Interviewer: The target is the flagellar protein FliS from Ligilactobacillus: MTNPYASHKNDYLRNQVMSASPNKLIEMLIEGAIKSIKKAEMAIEDKKIEAANNEIVHAQDIVDELKFSVNKEIEGDIPQQLISTYDVVEQELIQANIHKDKNHLEIALTMLNELLDAWKQITK

The starting design is a 73-residue minibinder: MTREEKRAAVREALRELREQYRAWKETGIRNIDRAGLAFVLLEILEVFPDDPELKREFREFLRELRALRRAAQ

Where do they meet?

Designer: The binder's second helix lies against a helical surface that includes the target's hydrophobic Val17, Met18, Leu25, Met28 and Leu29, along with His58. Its third helix faces the target's acidic Asp61, Asp64 and Glu65. All structures here are computed, so every effect on binding is a prediction, not a measurement.

Interviewer: In the binder's second helix, Leu45 rests against target His58. What does leucine 45 to histidine do?

Designer: It is predicted to be advantageous, and this variant becomes the working design. Histidine keeps that contact, reaches target Asn54 and hydrogen bonds to Glu55. A polar side chain probably suits these polar surroundings.

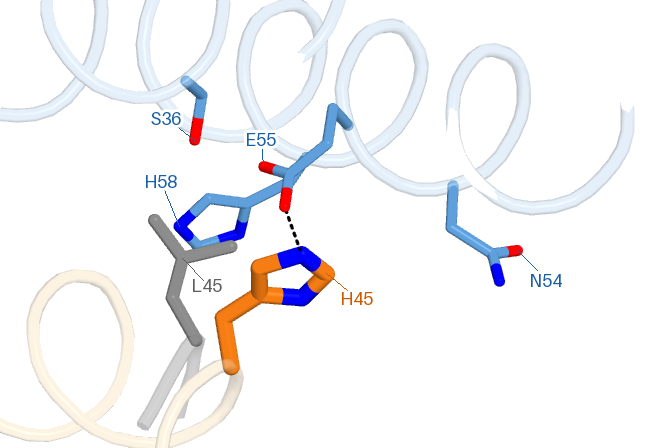
Leucine 45 to histidine, with the old side chain gray, the new one orange, and target Ser36, Asn54, Glu55 and His58 blue. Only one of the repeated predictions is pictured each time, with dashes for its possible hydrogen bonds; the description keeps to bonds found in a majority of the models.

Interviewer: And leucine 41 to phenylalanine? The leucine sits among target Leu29, Asp61, Ile62 and Glu65.

Designer: The mutation is predicted to be damaging. The ring keeps the same neighbors, but contacts shift elsewhere, and salt bridges to target Arg14 and Lys39 disappear. Its bulk may disturb how the helix sits.

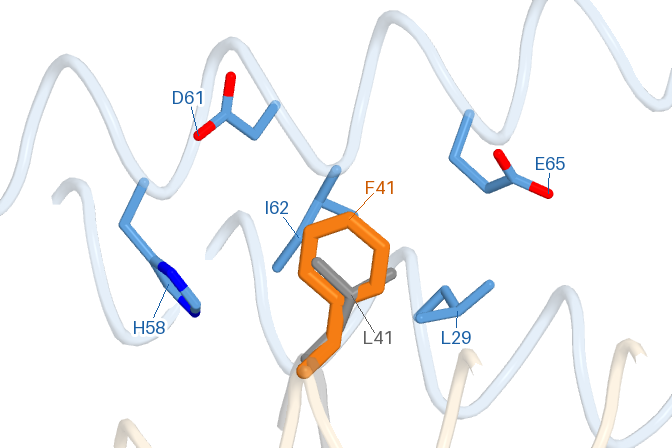
Leucine 41 to phenylalanine, among target Leu29, His58, Asp61, Ile62 and Glu65.

Interviewer: Binder Arg34 and Arg69 both pair with target Glu65 and touch Phe68. What about arginine 34 to lysine with arginine 69 to phenylalanine?

Designer: Together they are predicted to be severely damaging. No reliable placement of the binder emerges, so there are no contacts to interpret, and neither mutation can be blamed alone.

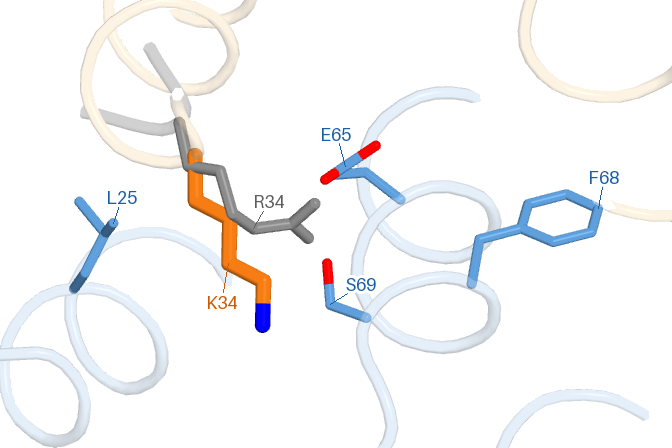
Arginine 34 to lysine, with target Leu25, Glu65, Phe68 and Ser69.

Interviewer: Take alanine 9 to glutamate with glutamate 46 to arginine. The alanine grazes target Arg14, while the original glutamate forms salt bridges with Lys35 and Lys39.

Designer: This pair is predicted to be damaging. Binder Glu9 lies near target Asp11, and binder Arg46 near target Lys35. Repulsion between like charges could contribute at either spot.

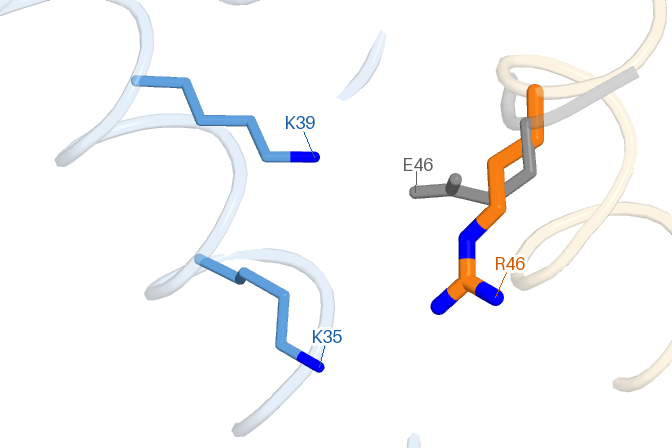
Glutamate 46 to arginine, beside target Lys35 and Lys39.

Interviewer: What about arginine 34 to proline alone, given the arginine's contacts with target Glu65, Phe68 and Ser69?

Designer: It is predicted to be damaging. Proline only brushes target Leu25, and losing the arginine's salt bridge and packing is a plausible cause.

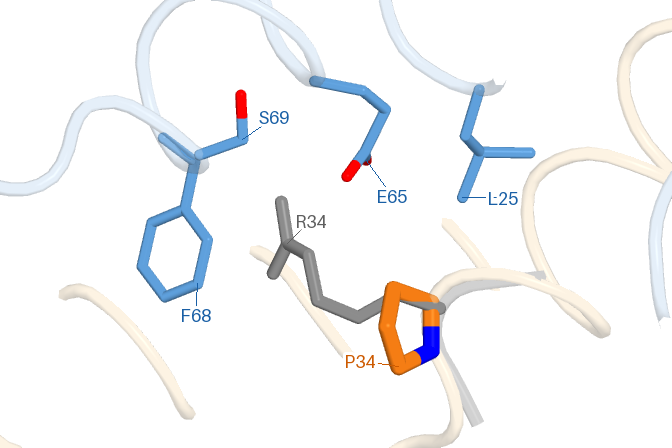
Arginine 34 to proline, with target Leu25, Glu65, Phe68 and Ser69.

Interviewer: Tyr21, in the binder's first helix, has no lasting contact with the target. How does tyrosine 21 to leucine fare?

Designer: The change is predicted to be advantageous and joins His45 in the working design. Leucine makes no steady contact either, though binder Met1 now reaches target Leu13, and binder Asp33 meets target Met18. The effect seems indirect, and its cause is unclear.

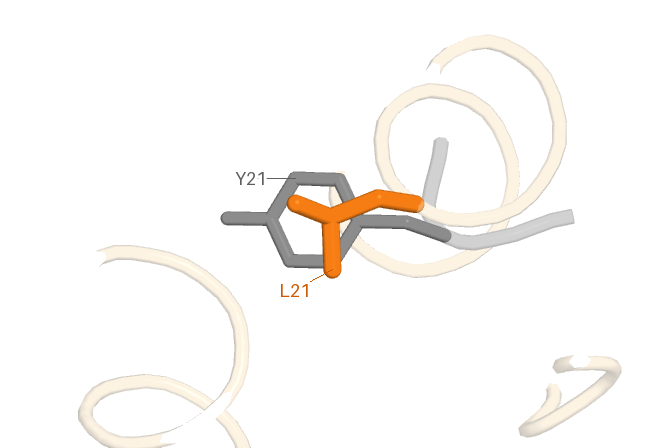
Tyrosine 21 to leucine, with no target residue near enough to show.

Interviewer: Binder Glu46 pairs with target Lys35. What happens with glutamate 46 to lysine?

Designer: The reversal is predicted to be tolerated, with no real change, so Glu46 stays. The two lysines end up close together, which suggests the salt bridge is dispensable.

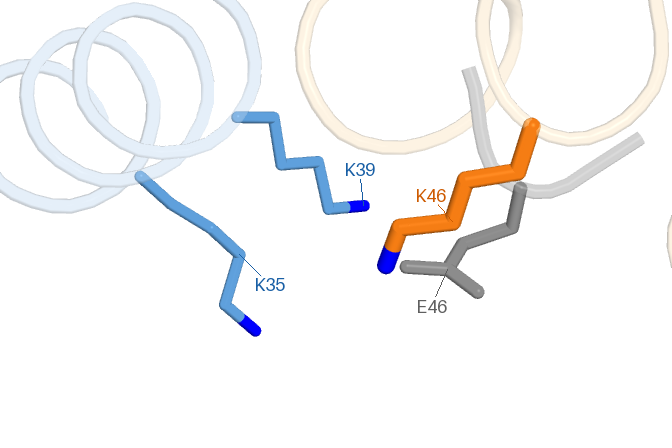
Glutamate 46 to lysine, beside target Lys35 and Lys39.

Interviewer: And leucine 37 to glutamate, where the leucine leans on target Glu65?

Designer: That is predicted to be damaging. The new side chain still touches Glu65, placing two negative charges together, and they probably repel.

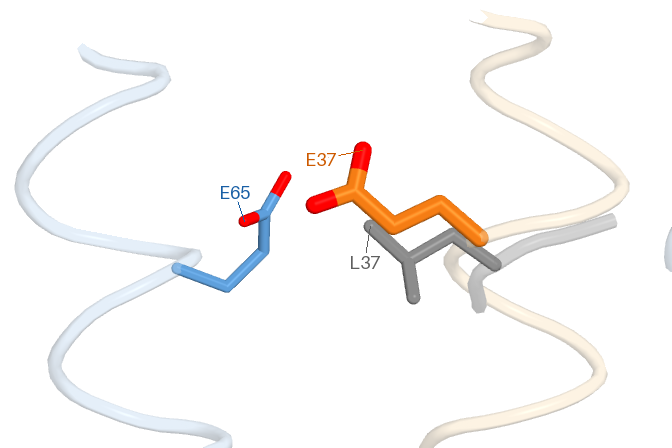
Leucine 37 to glutamate, next to target Glu65.

Interviewer: Consider lysine 6 to methionine with leucine 62 to arginine. The lysine skims target Leu13, and the leucine contacts Asp61.

Designer: The combination is predicted to be tolerated but neutral, and it is not kept. Binder Met6 hardly reaches target Asn10, while the arginine forms salt bridges with target Asp61, Asp64 and Glu65. Extra charge pairs do not necessarily improve a design.

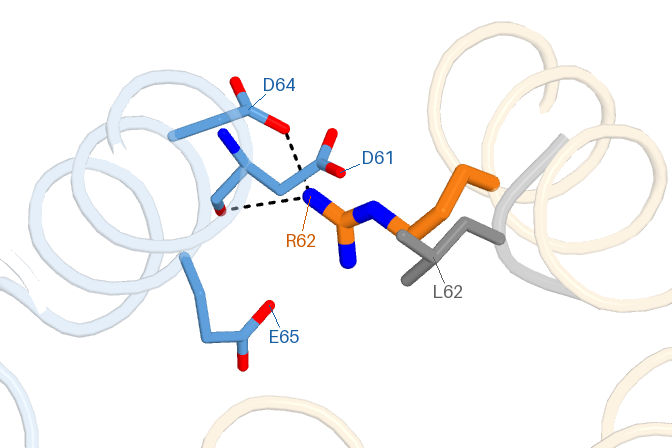
Leucine 62 to arginine, facing target Asp61, Asp64 and Glu65.

Interviewer: What of glycine 36 to tryptophan with arginine 69 to isoleucine? The glycine just reaches target Met18, and the arginine engages Glu65 and Phe68.

Designer: They are predicted to be severely damaging, and the binder's position becomes uncertain. Crowding by tryptophan or loss of the salt bridge could be responsible, but this variant cannot separate them.

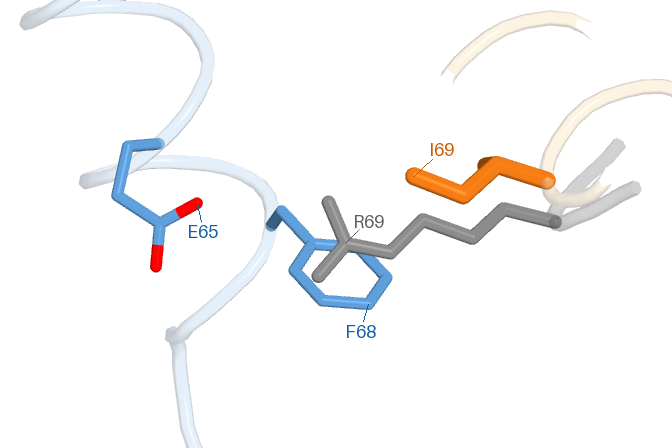
Arginine 69 to isoleucine, with target Glu65 and Phe68.

Interviewer: How about phenylalanine 39 to tyrosine with histidine 45 to tyrosine? The phenylalanine covers target Leu13, Arg14 and Val17, and the histidine meets Asn54, Glu55 and His58.

Designer: Predicted to be advantageous as a pair, both enter the working design. Binder Tyr39 lies on target Arg14, Val17 and Met18, while binder Tyr45 touches target His58 and hydrogen bonds to Asp61. Either could account for the gain.

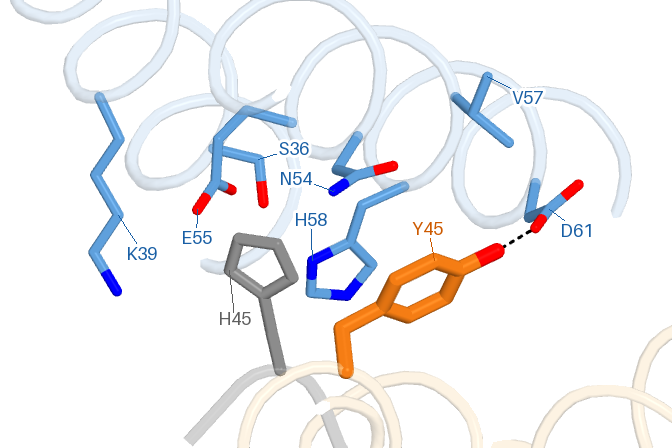
Histidine 45 to tyrosine, with target residues including Asn54, Glu55, His58 and Asp61.

Interviewer: Binder Ala35 nestles against target Val17 and Met18. What does alanine 35 to isoleucine do?

Designer: Isoleucine is predicted to be damaging. It touches the same residues, so the space may simply suit something smaller. Its branched side chain also favors helices less than alanine does.

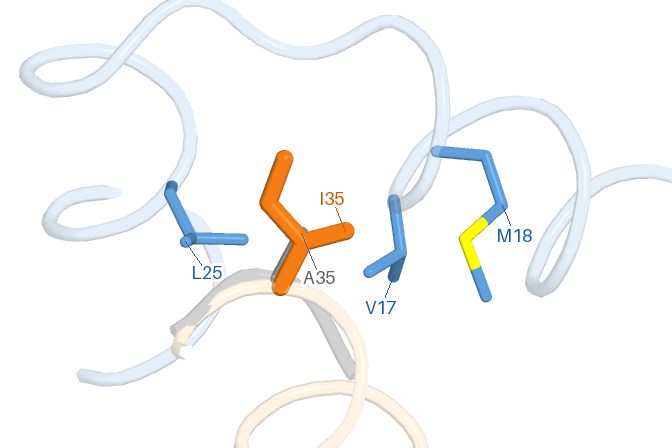
Alanine 35 to isoleucine, near target Val17, Met18 and Leu25.

Interviewer: And alanine 35 to valine, at that same spot, with arginine 59 to methionine? That arginine pairs with target Asp61.

Designer: This variant is also predicted to be damaging. Valine keeps the alanine's neighbors, while methionine has no consistent partner. Branching at 35, the missing salt bridge, or both may matter.

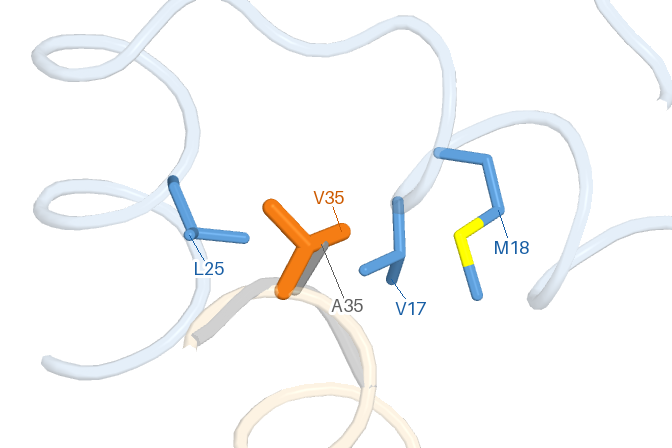
Alanine 35 to valine, near target Val17, Met18 and Leu25.

Interviewer: Tyrosine 45 to leucine restores the starting residue in place of one touching target His58 and Asp61. What follows?

Designer: The reversion is predicted to be severely damaging. Leucine contacts target Ser36 and His58 but offers no side-chain hydrogen bond, which supports a preference for polarity here.

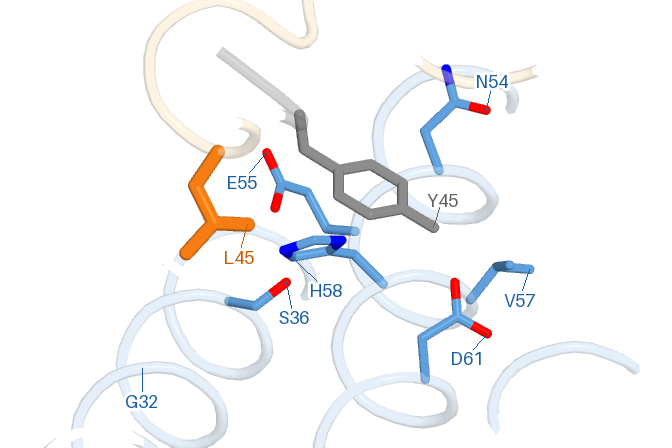
Tyrosine 45 to leucine, with target residues including Ser36, His58 and Asp61.

Interviewer: What about tyrosine 39 to phenylalanine, where the tyrosine lies on target Arg14, Val17 and Met18?

Designer: It is predicted to be tolerated, making little difference, and Tyr39 stays. Phenylalanine settles on target Leu13 and Val17. The hydroxyl seems unnecessary, so the earlier paired gain probably comes from binder Tyr45.

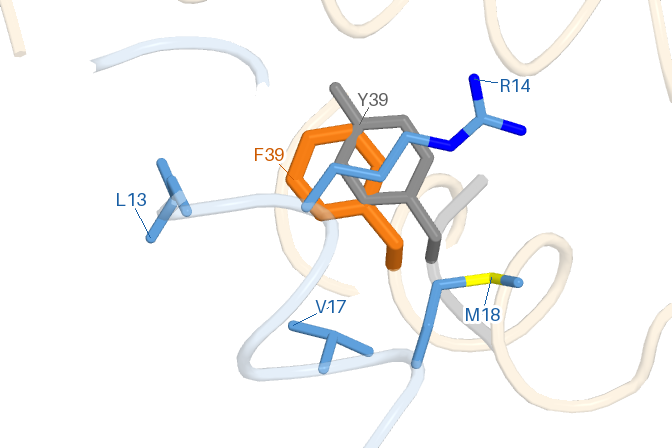
Tyrosine 39 to phenylalanine, against target Leu13, Arg14, Val17 and Met18.

Interviewer: Take arginine 34 to methionine with arginine 69 to lysine. The first arginine now only grazes target Ser69, while the second still engages Glu65 and Phe68.

Designer: The pair is predicted to be severely damaging. Yet methionine touches target Glu65, and lysine pairs with Asp64 and Glu65 while contacting Phe68. Binder Arg66 loses its salt bridge to target Asp64, but the contacts do not readily explain so large an effect.

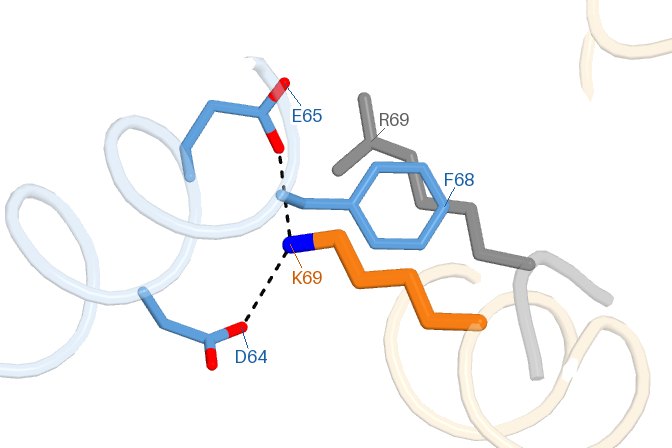
Arginine 69 to lysine, with target Asp64, Glu65 and Phe68.

Interviewer: And tyrosine 45 to glutamate, replacing the ring that meets target His58 and Asp61?

Designer: Glutamate is predicted to be tolerated, about level with tyrosine, which stays. It keeps the contact with target His58 despite sitting near Glu55. Apparently neither the ring nor its hydrogen bond to Asp61 is essential.

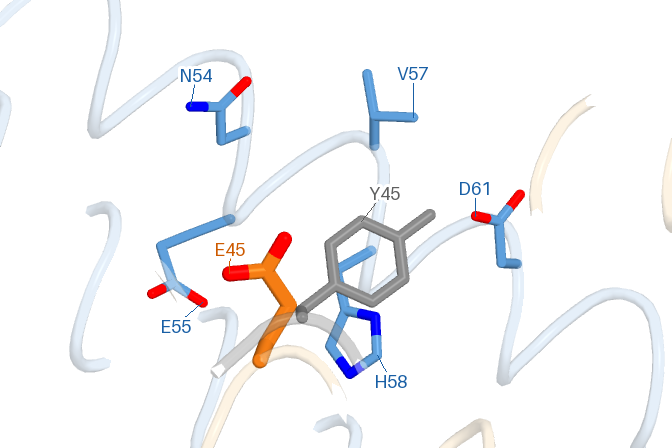
Tyrosine 45 to glutamate, with target Asn54, Glu55, Val57, His58 and Asp61.

Interviewer: Which design comes out best overall?

Designer: The working design, which differs from the start by tyrosine 21 to leucine, phenylalanine 39 to tyrosine and leucine 45 to tyrosine: MTREEKRAAVREALRELREQLRAWKETGIRNIDRAGLAYVLLEIYEVFPDDPELKREFREFLRELRALRRAAQ

Together these are predicted to be highly advantageous, and the interface is modeled with confidence.

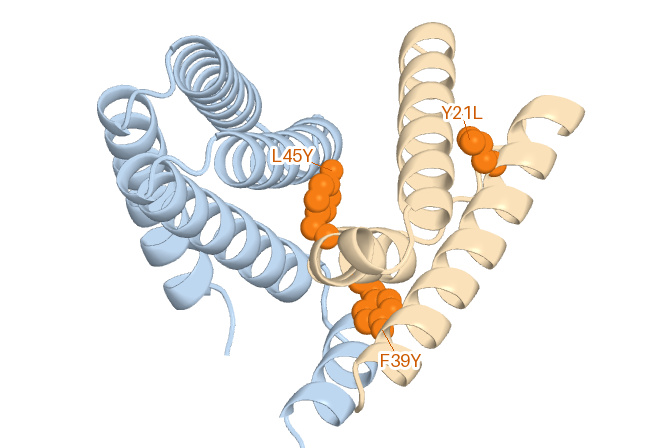
The whole final complex, with the target pale blue, the binder pale orange and the side chains that differ from the start as orange spheres.

Interviewer: So what does this target want from a binder?

Designer: The predictions favor a second helix that lays Ala35, Ala38, Leu42 and either phenylalanine or tyrosine at 39 over the target's hydrophobic patch. At binder position 45, beside target His58, they favor a side chain capable of hydrogen bonding, with tyrosine and glutamate about equal. Away from the interface, they prefer leucine to tyrosine at 21.

Binder Arg59, Arg66 and Arg69 meet the target's acidic patch. Every variant replacing binder Arg34, Arg59 or Arg69 fares worse, although only Arg34 is changed alone, and then to proline. Charge at 46 appears to matter less. The predictions argue against branched bulk at 35, an acid at 37, phenylalanine in place of Leu41, and leucine at 45.